Substitutions in a minibinder against a Chryseobacterium DNA repair protein

The target was a DNA repair protein from Chryseobacterium, possibly a single domain of it.

Target sequence: MEILVSYNTNNQSRIRITNHKEAYELIIKNWNLNIIEFQEECKVILMNKGNYVLGIYDVSKGGIDSSVVDIRIILAVALKCNATQLILVHNHPGGNLNPSSSDINITEKLKKACELLNLSLLDHLIITKHHYYSLNDENKFL

Starting binder sequence: RGFFADLTPEEFEELKAMGRRARNEYSDALDALEESDGEDREALERRLRQARRKYFEVFEKVLPYLGDEPFDVDYFLAQ

Predicted complex (target, then binder):
């Protein structure tokens, strides 16, 4: 298995994210919009404690359940790139923004694991082409 | 209840403290290497590798609570 971390910027300016709207604006520029309505994908935004983006890691294609998303890999990537803050993002091709029980479950698991490793899971965004749902903003962060 | 239910509150906090210490040392080692002008680069790289291994040792203590399947920590350290 090969770990790849990247994000889309072509200048020296670092990107800083201070709220879930800014996170959405960044991630949509780094999503393949040709397939966003057809293929479920999961990505994680990796950030330092100054809220600067270190990279975006492509976690999975095909969904967010535990058989596709391995949070141990997310944690290993975060540890290697010196991230302290993470935002989990996945799309719903059908357009429904409501989190599933699987979305909530993986969020809770990742949040607790982050606490033990001195990392912070700041949010989980469910996105579509034009809209997003913030689990943190909607009090789904348990 | 949720995840990590087999840990007492005291054990949970001890793991968090270990994670914090390992995280800080890893960050310090990485910063030192990034700010280096080339002097003592081999020693700084050795420090970074050692700090990373210690941080992954904390990760290894957390892994059993995340799943029962094998996870190849050495593979990720080699990246």

All structures and binding effects described here were inferred by computation, and none was measured.

The first candidate changed R to W at position 52, V to N at position 62 and L to N at position 63, all in the binder's second helix. R52 had sat near the like charge of target K80, V62 against target L116 and L117, and L63 against target R72. Predicted binding was greatly weakened relative to the running best, which remained the starting design. No reliable bound arrangement emerged. Putting polar asparagines in place of two hydrophobic contacts was a plausible cause, though the tryptophan could have contributed.

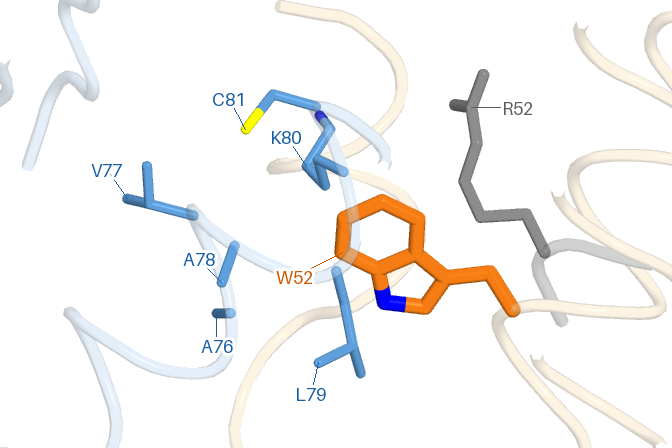
R to W at position 52, overlaid on the earlier pose near target L79 and K80, with the old side chain gray, the new one orange and target residues blue. Here and below, any dashes link polar atoms that lie close in one sampled model; the text follows the consensus of the predictions, so the two can differ.

The second candidate changed R to D at position 20 in the first helix and F to W at position 59 in the second. R20 had touched target N118, and F59 had covered target L75, A76, L79 and L117. For this pair, predicted binding was about steady, and neither was kept. D20 hydrogen-bonded to target N118 and W59 covered the same patch, which apparently had room for a larger ring.

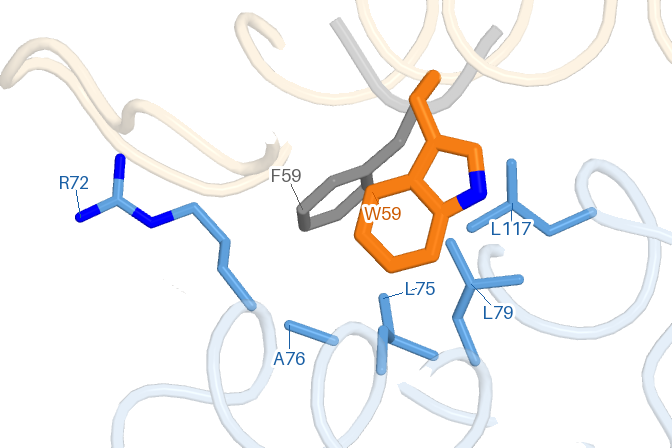
F to W at position 59, with target L75, A76, L79 and L117.

Next came K to T at position 16, F to Y at position 71 and Y to F at position 75. K16 had grazed target E115 and L116, loop residue F71 had rested on target R72, I73 and A76, and Y75 in the third helix had hydrogen-bonded to the backbone of target M1. As a result of these substitutions, predicted affinity was lost, and they were dropped. Y71 retained only target I73, F75 made no lasting contact, and T16 stayed peripheral. The added hydroxyl at position 71 may have suited that largely nonpolar surface poorly.

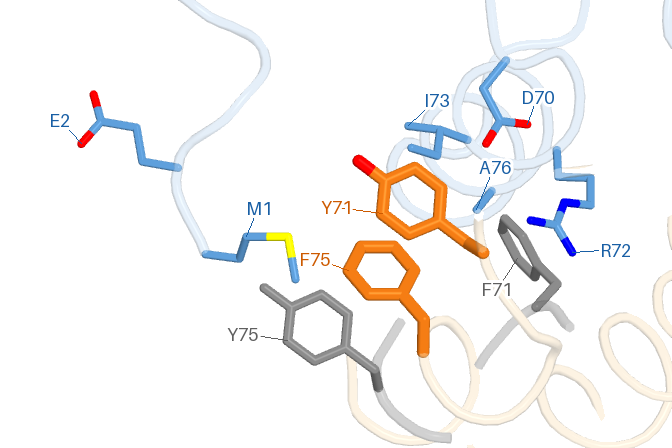
F to Y at position 71 and Y to F at position 75, with target M1, R72, I73 and A76.

The fourth candidate changed G to L at position 19 and L to H at position 30 in the first helix. G19 had lain just within reach of target L116 and N118, and L30 of target N82. The substitutions sharply reduced predicted affinity and were discarded. The binder could not be placed with confidence, so contacts offered no explanation, although leucine might have crowded a space that fitted glycine.

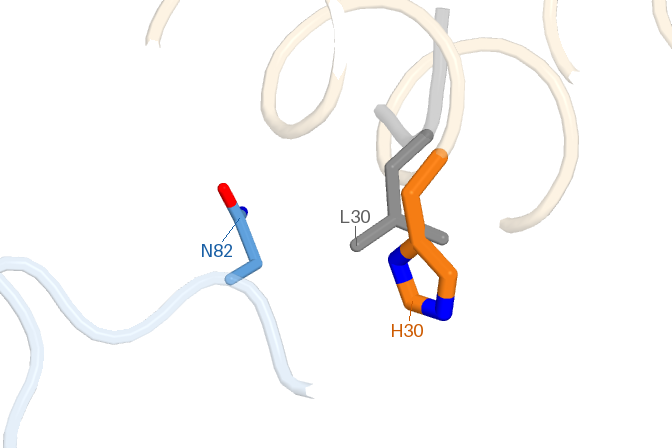
L to H at position 30, overlaid on the earlier pose beside target N82.

The fifth candidate changed only F to E at position 76, in the third helix. F76 had lain against target I3, I73 and A76, with a backbone hydrogen bond to target K80. The prediction was weaker binding than the running best, so phenylalanine stayed. The binder shifted, E76 merely brushed target H92, and backbone hydrogen bonds to target K109 and R72 disappeared. A charged side chain probably could not replace the ring as a hydrophobic anchor.

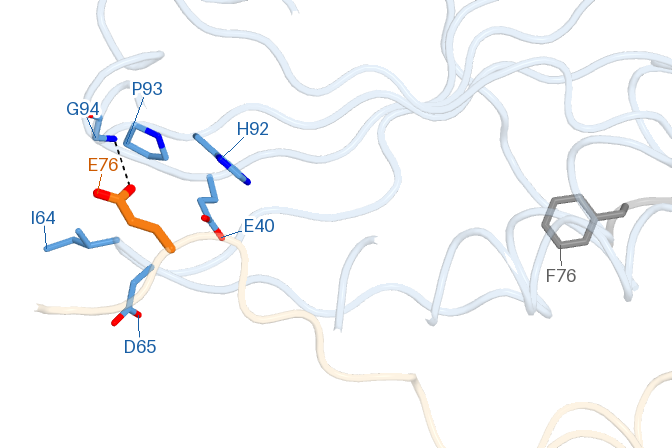
F to E at position 76, with the old binder overlaid on the new pose near target H92, P93 and G94.

Another candidate combined F to W at position 4, L to Y at position 15 and V to E at position 62. Loop residue F4 had contacted target K112, A113 and L116, L15 had grazed target L116, and V62 had met target L116 and L117. For this combination, predicted binding was far lower, and it was set aside. No dependable complex was obtained. All three sites bordered target L116, where extra bulk or a buried charge could have disrupted the fit.

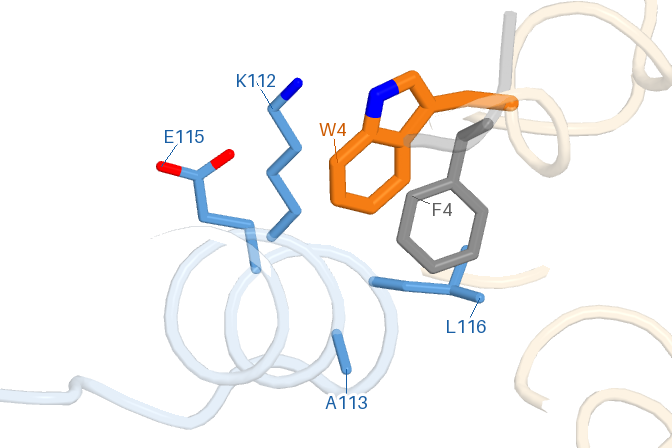
F to W at position 4, with target K112, A113, E115 and L116.

The seventh candidate changed R to K at position 20 and L to R at position 30. R20 had leaned on target N118, while L30 had scarcely reached target N82. As a result of the pair, predicted affinity was gained, and this became the running best. K20 preserved its contact, R30 settled against target N82, and binder R1 formed a salt bridge with target E108. A long polar side chain may have suited the asparagine better than leucine did, but neither substitution was tested alone.

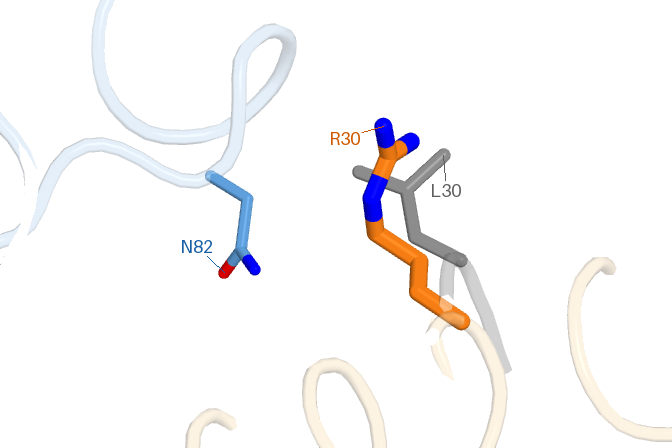
L to R at position 30, with target N82.

The eighth candidate changed F to W at position 3, F to L at position 12 and K to M at position 16. F3 in the opening loop had touched target K109, F12 had touched target L116, and K16 had skirted target E115 and L116. The substitutions reduced predicted affinity and were not kept. W3 and L12 held the same partners, M16 reached target L116, and the binder's R1 salt bridge vanished. These contacts did not clearly explain the decline.

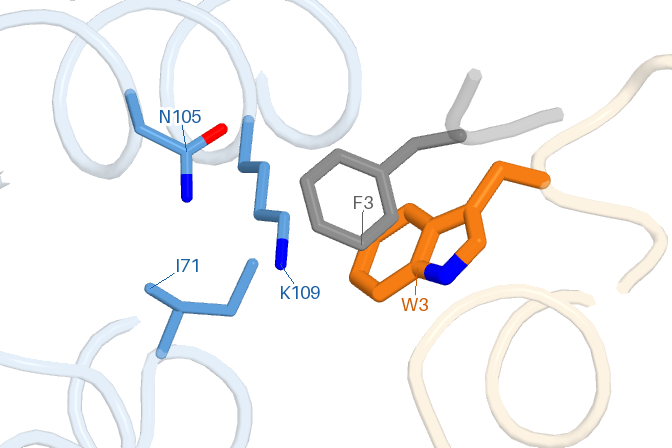
F to W at position 3, with target I71, N105 and K109.

The ninth candidate changed R to S at position 23 in the first helix. In the running best, R23 had contacted target T84 and N118 and hydrogen-bonded to the latter's backbone. Predicted binding improved, and this became the running best. S23 both touched and hydrogen-bonded to target N118, suggesting that a compact polar residue fitted there more easily than a long, charged one. The gain came despite loss of the binder's R1 salt bridge, which therefore seemed dispensable.

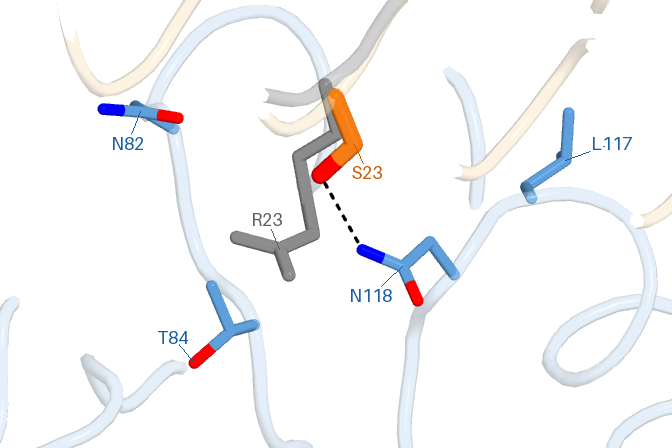
R to S at position 23, with target N82, T84, L117 and N118.

Then came L to I at position 66, where the second helix had met target R72 and A113. For this substitution, predicted binding was roughly steady, and leucine stayed. I66 lay against target I71 and R72, apparently trading one hydrophobic contact for a comparable one.

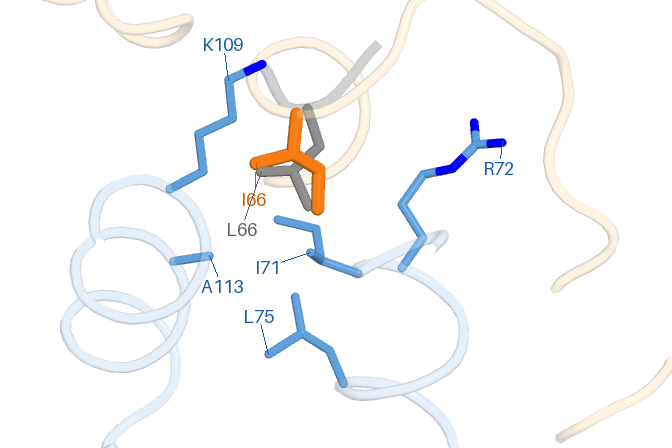
L to I at position 66, with target I71, R72 and A113.

The eleventh candidate changed R to S at position 1, L to V at position 66 and Y to A at position 75. R1 had by then no stable partner, L66 had touched target R72 and A113, and Y75 had bonded to the backbone of target M1. Predicted affinity was neither gained nor lost as a result, and the running best stood. V66 still met target R72, while S1 and A75 made no lasting contact. The tyrosine's hydrogen bond thus appeared to matter little.

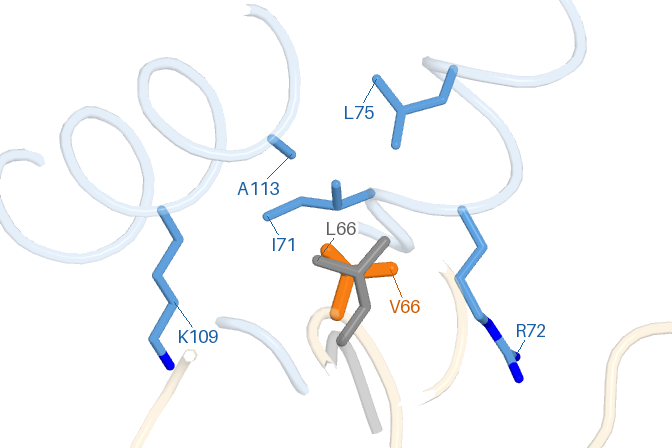
L to V at position 66, with target I71, R72 and A113.

The twelfth candidate changed V to F at position 62, where valine had rested on target L116. The substitution reduced predicted affinity and was dropped. F62 reached both target L116 and L117, so the contacts alone did not explain the loss. The ring may have been too bulky for a site that suited valine.

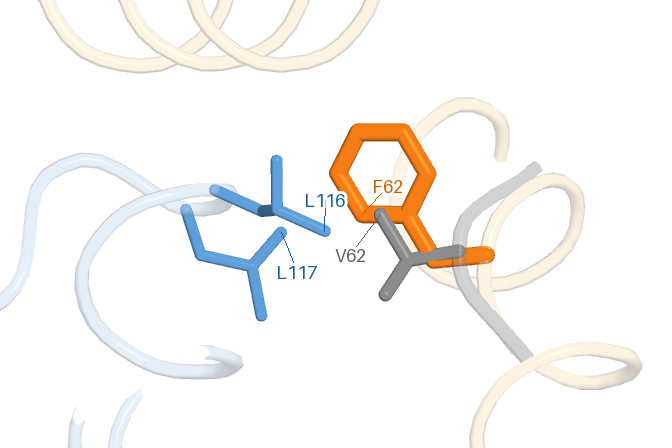
V to F at position 62, with target L116 and L117.

The next candidate changed L to I at position 15, A to K at position 51 and R to M at position 52. L15 had grazed target L116, A51 had lacked a stable partner, and R52 had sat close to target K80. Binding was predicted to improve, and all three substitutions entered the running best. I15 pressed against target L116 and M52 against target K80, while K51 stayed free of the target. Relief of charge repulsion and closer packing around the target leucine were both plausible reasons, and their effects could not be separated.

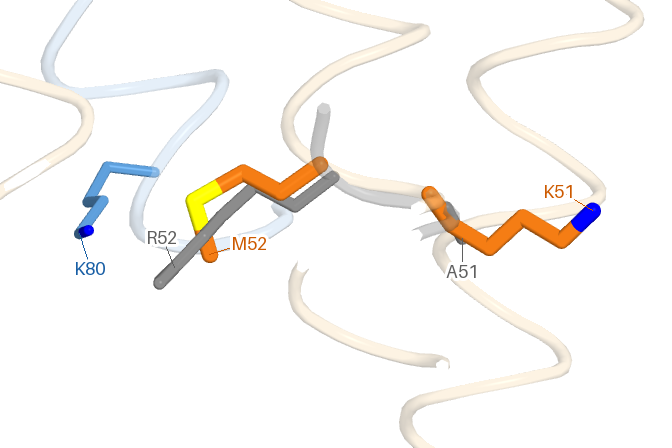
R to M at position 52 and A to K at position 51, with target K80.

The fourteenth candidate changed F to K at position 3, V to R at position 58 and Y to W at position 75. F3 had lain across target N105, E108 and K109, V58 in the second helix had met target L117, and Y75 had no lasting contact. For this set, predicted binding was far lower, and it was discarded. K3 and W75 found no stable partner, R58 hardly reached target L117, and binder Y26, S27 and M52 lost interactions with target K80 or N82. A large charged residue beside the target leucine was a likely cause, though it was not isolated.

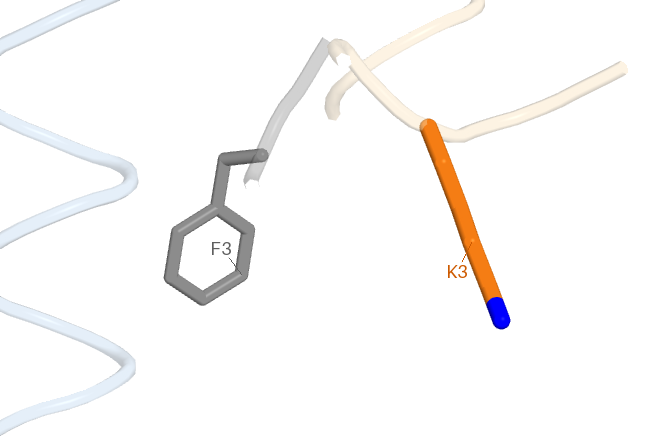
F to K at position 3, with the old binder overlaid on the new pose.

The fifteenth candidate repeated L to I at position 66, where leucine now touched target I71, R72 and K109. As a result, predicted affinity showed no real gain or loss, and leucine was retained. I66 still met target I71 and R72 and kept the backbone hydrogen bond to target K109. Contacts gained and lost elsewhere seemed to balance out.

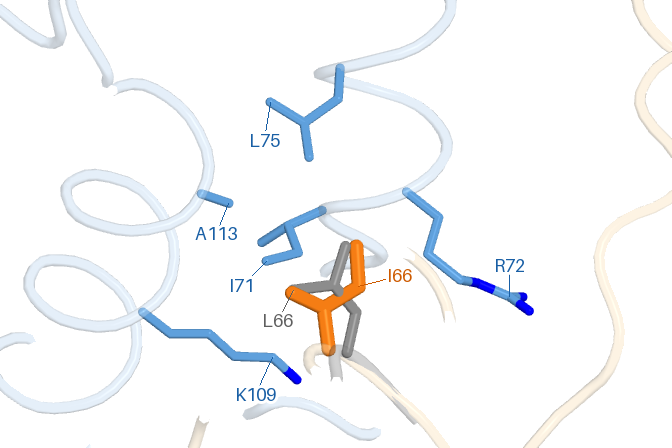
L to I at position 66, with target I71, R72 and K109.

Another candidate changed G to S at position 67, a loop site without a stable target contact. The substitution was about neutral for predicted affinity and was not kept. S67 touched target R72, but that small addition apparently counted for little.

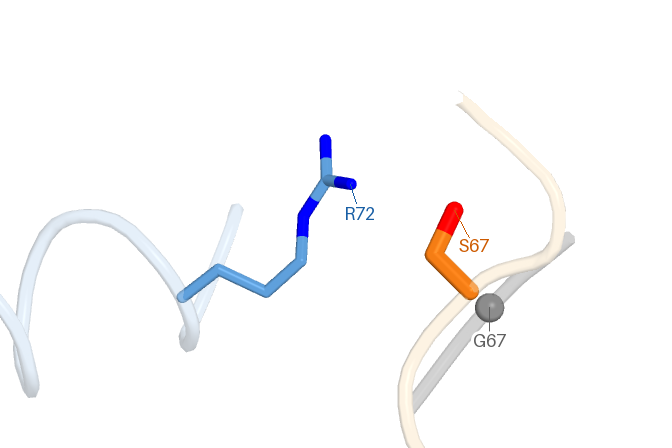
G to S at position 67, with target R72.

The seventeenth candidate changed F to N at position 3, F to L at position 59 and L to I at position 66. F3 had touched target N105, E108 and K109, F59 target R72, L75, A76, L79 and L117, and L66 target I71, R72 and K109. Predicted binding was essentially unchanged relative to the running best, which stood. N3 made no lasting contact, while L59 and I66 preserved their hydrophobic partners. This suggested that neither phenylalanine was essential.

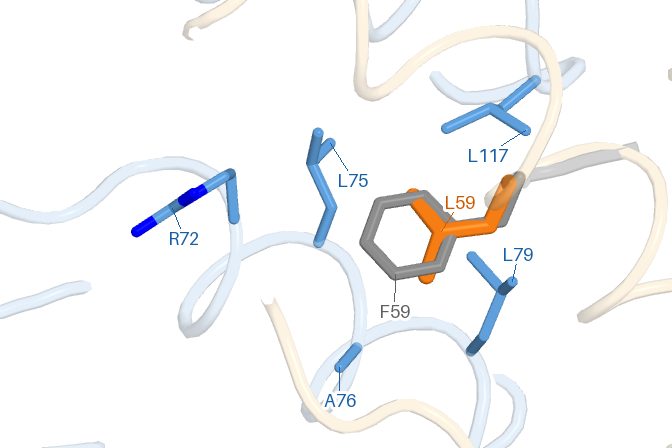
F to L at position 59, with target L75, A76, L79 and L117.

The best design overall was the thirteenth candidate, which carried I15, K20, S23, R30, K51 and M52 and was predicted to bind far better than the start, with a confidently modelled interface.

Final binder sequence: RGFFADLTPEEFEEIKAMGKRASNEYSDARDALEESDGEDREALERRLRQKMRKYFEVFEKVLPYLGDEPFDVDYFLAQ

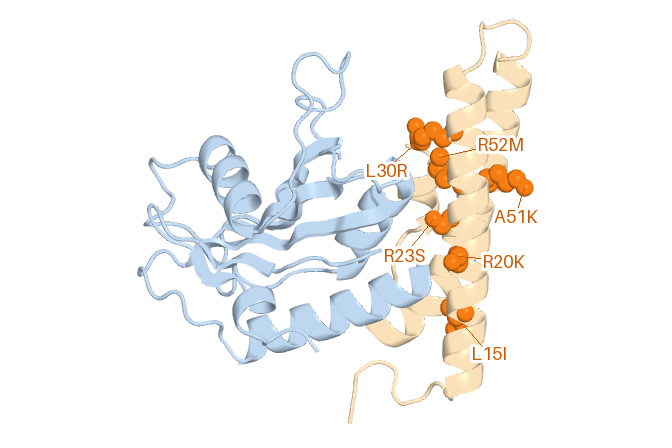
The final complex, with the target pale blue, the binder pale orange and side chains that differ from the start as orange spheres.

The predictions favored a hydrophobic core, with binder F4, F12, I15, V58 and V62 around target L116 and L117, binder Y55, F56 and F59 over target L79, and binder F71 and F76 on target I73 and A76. Valine was preferred to phenylalanine at binder position 62, and phenylalanine to glutamate at 76. Position 59 tolerated tryptophan or leucine, position 66 tolerated isoleucine or valine, and positions 1, 67 and 75 seemed to contribute little. At the polar edge, the predictions favored a small hydrogen-bonding residue at binder position 23, facing target N118. With less certainty, because they arrived alongside other substitutions, they favored arginine at 30 beside target N82 and an uncharged methionine at 52 beside target K80. They argued against charge at 76 and bulk at 62 and, on the evidence of combined substitutions only, against polar or charged residues at 58, 62 and 63, a hydroxyl at 71 and a large side chain at 19.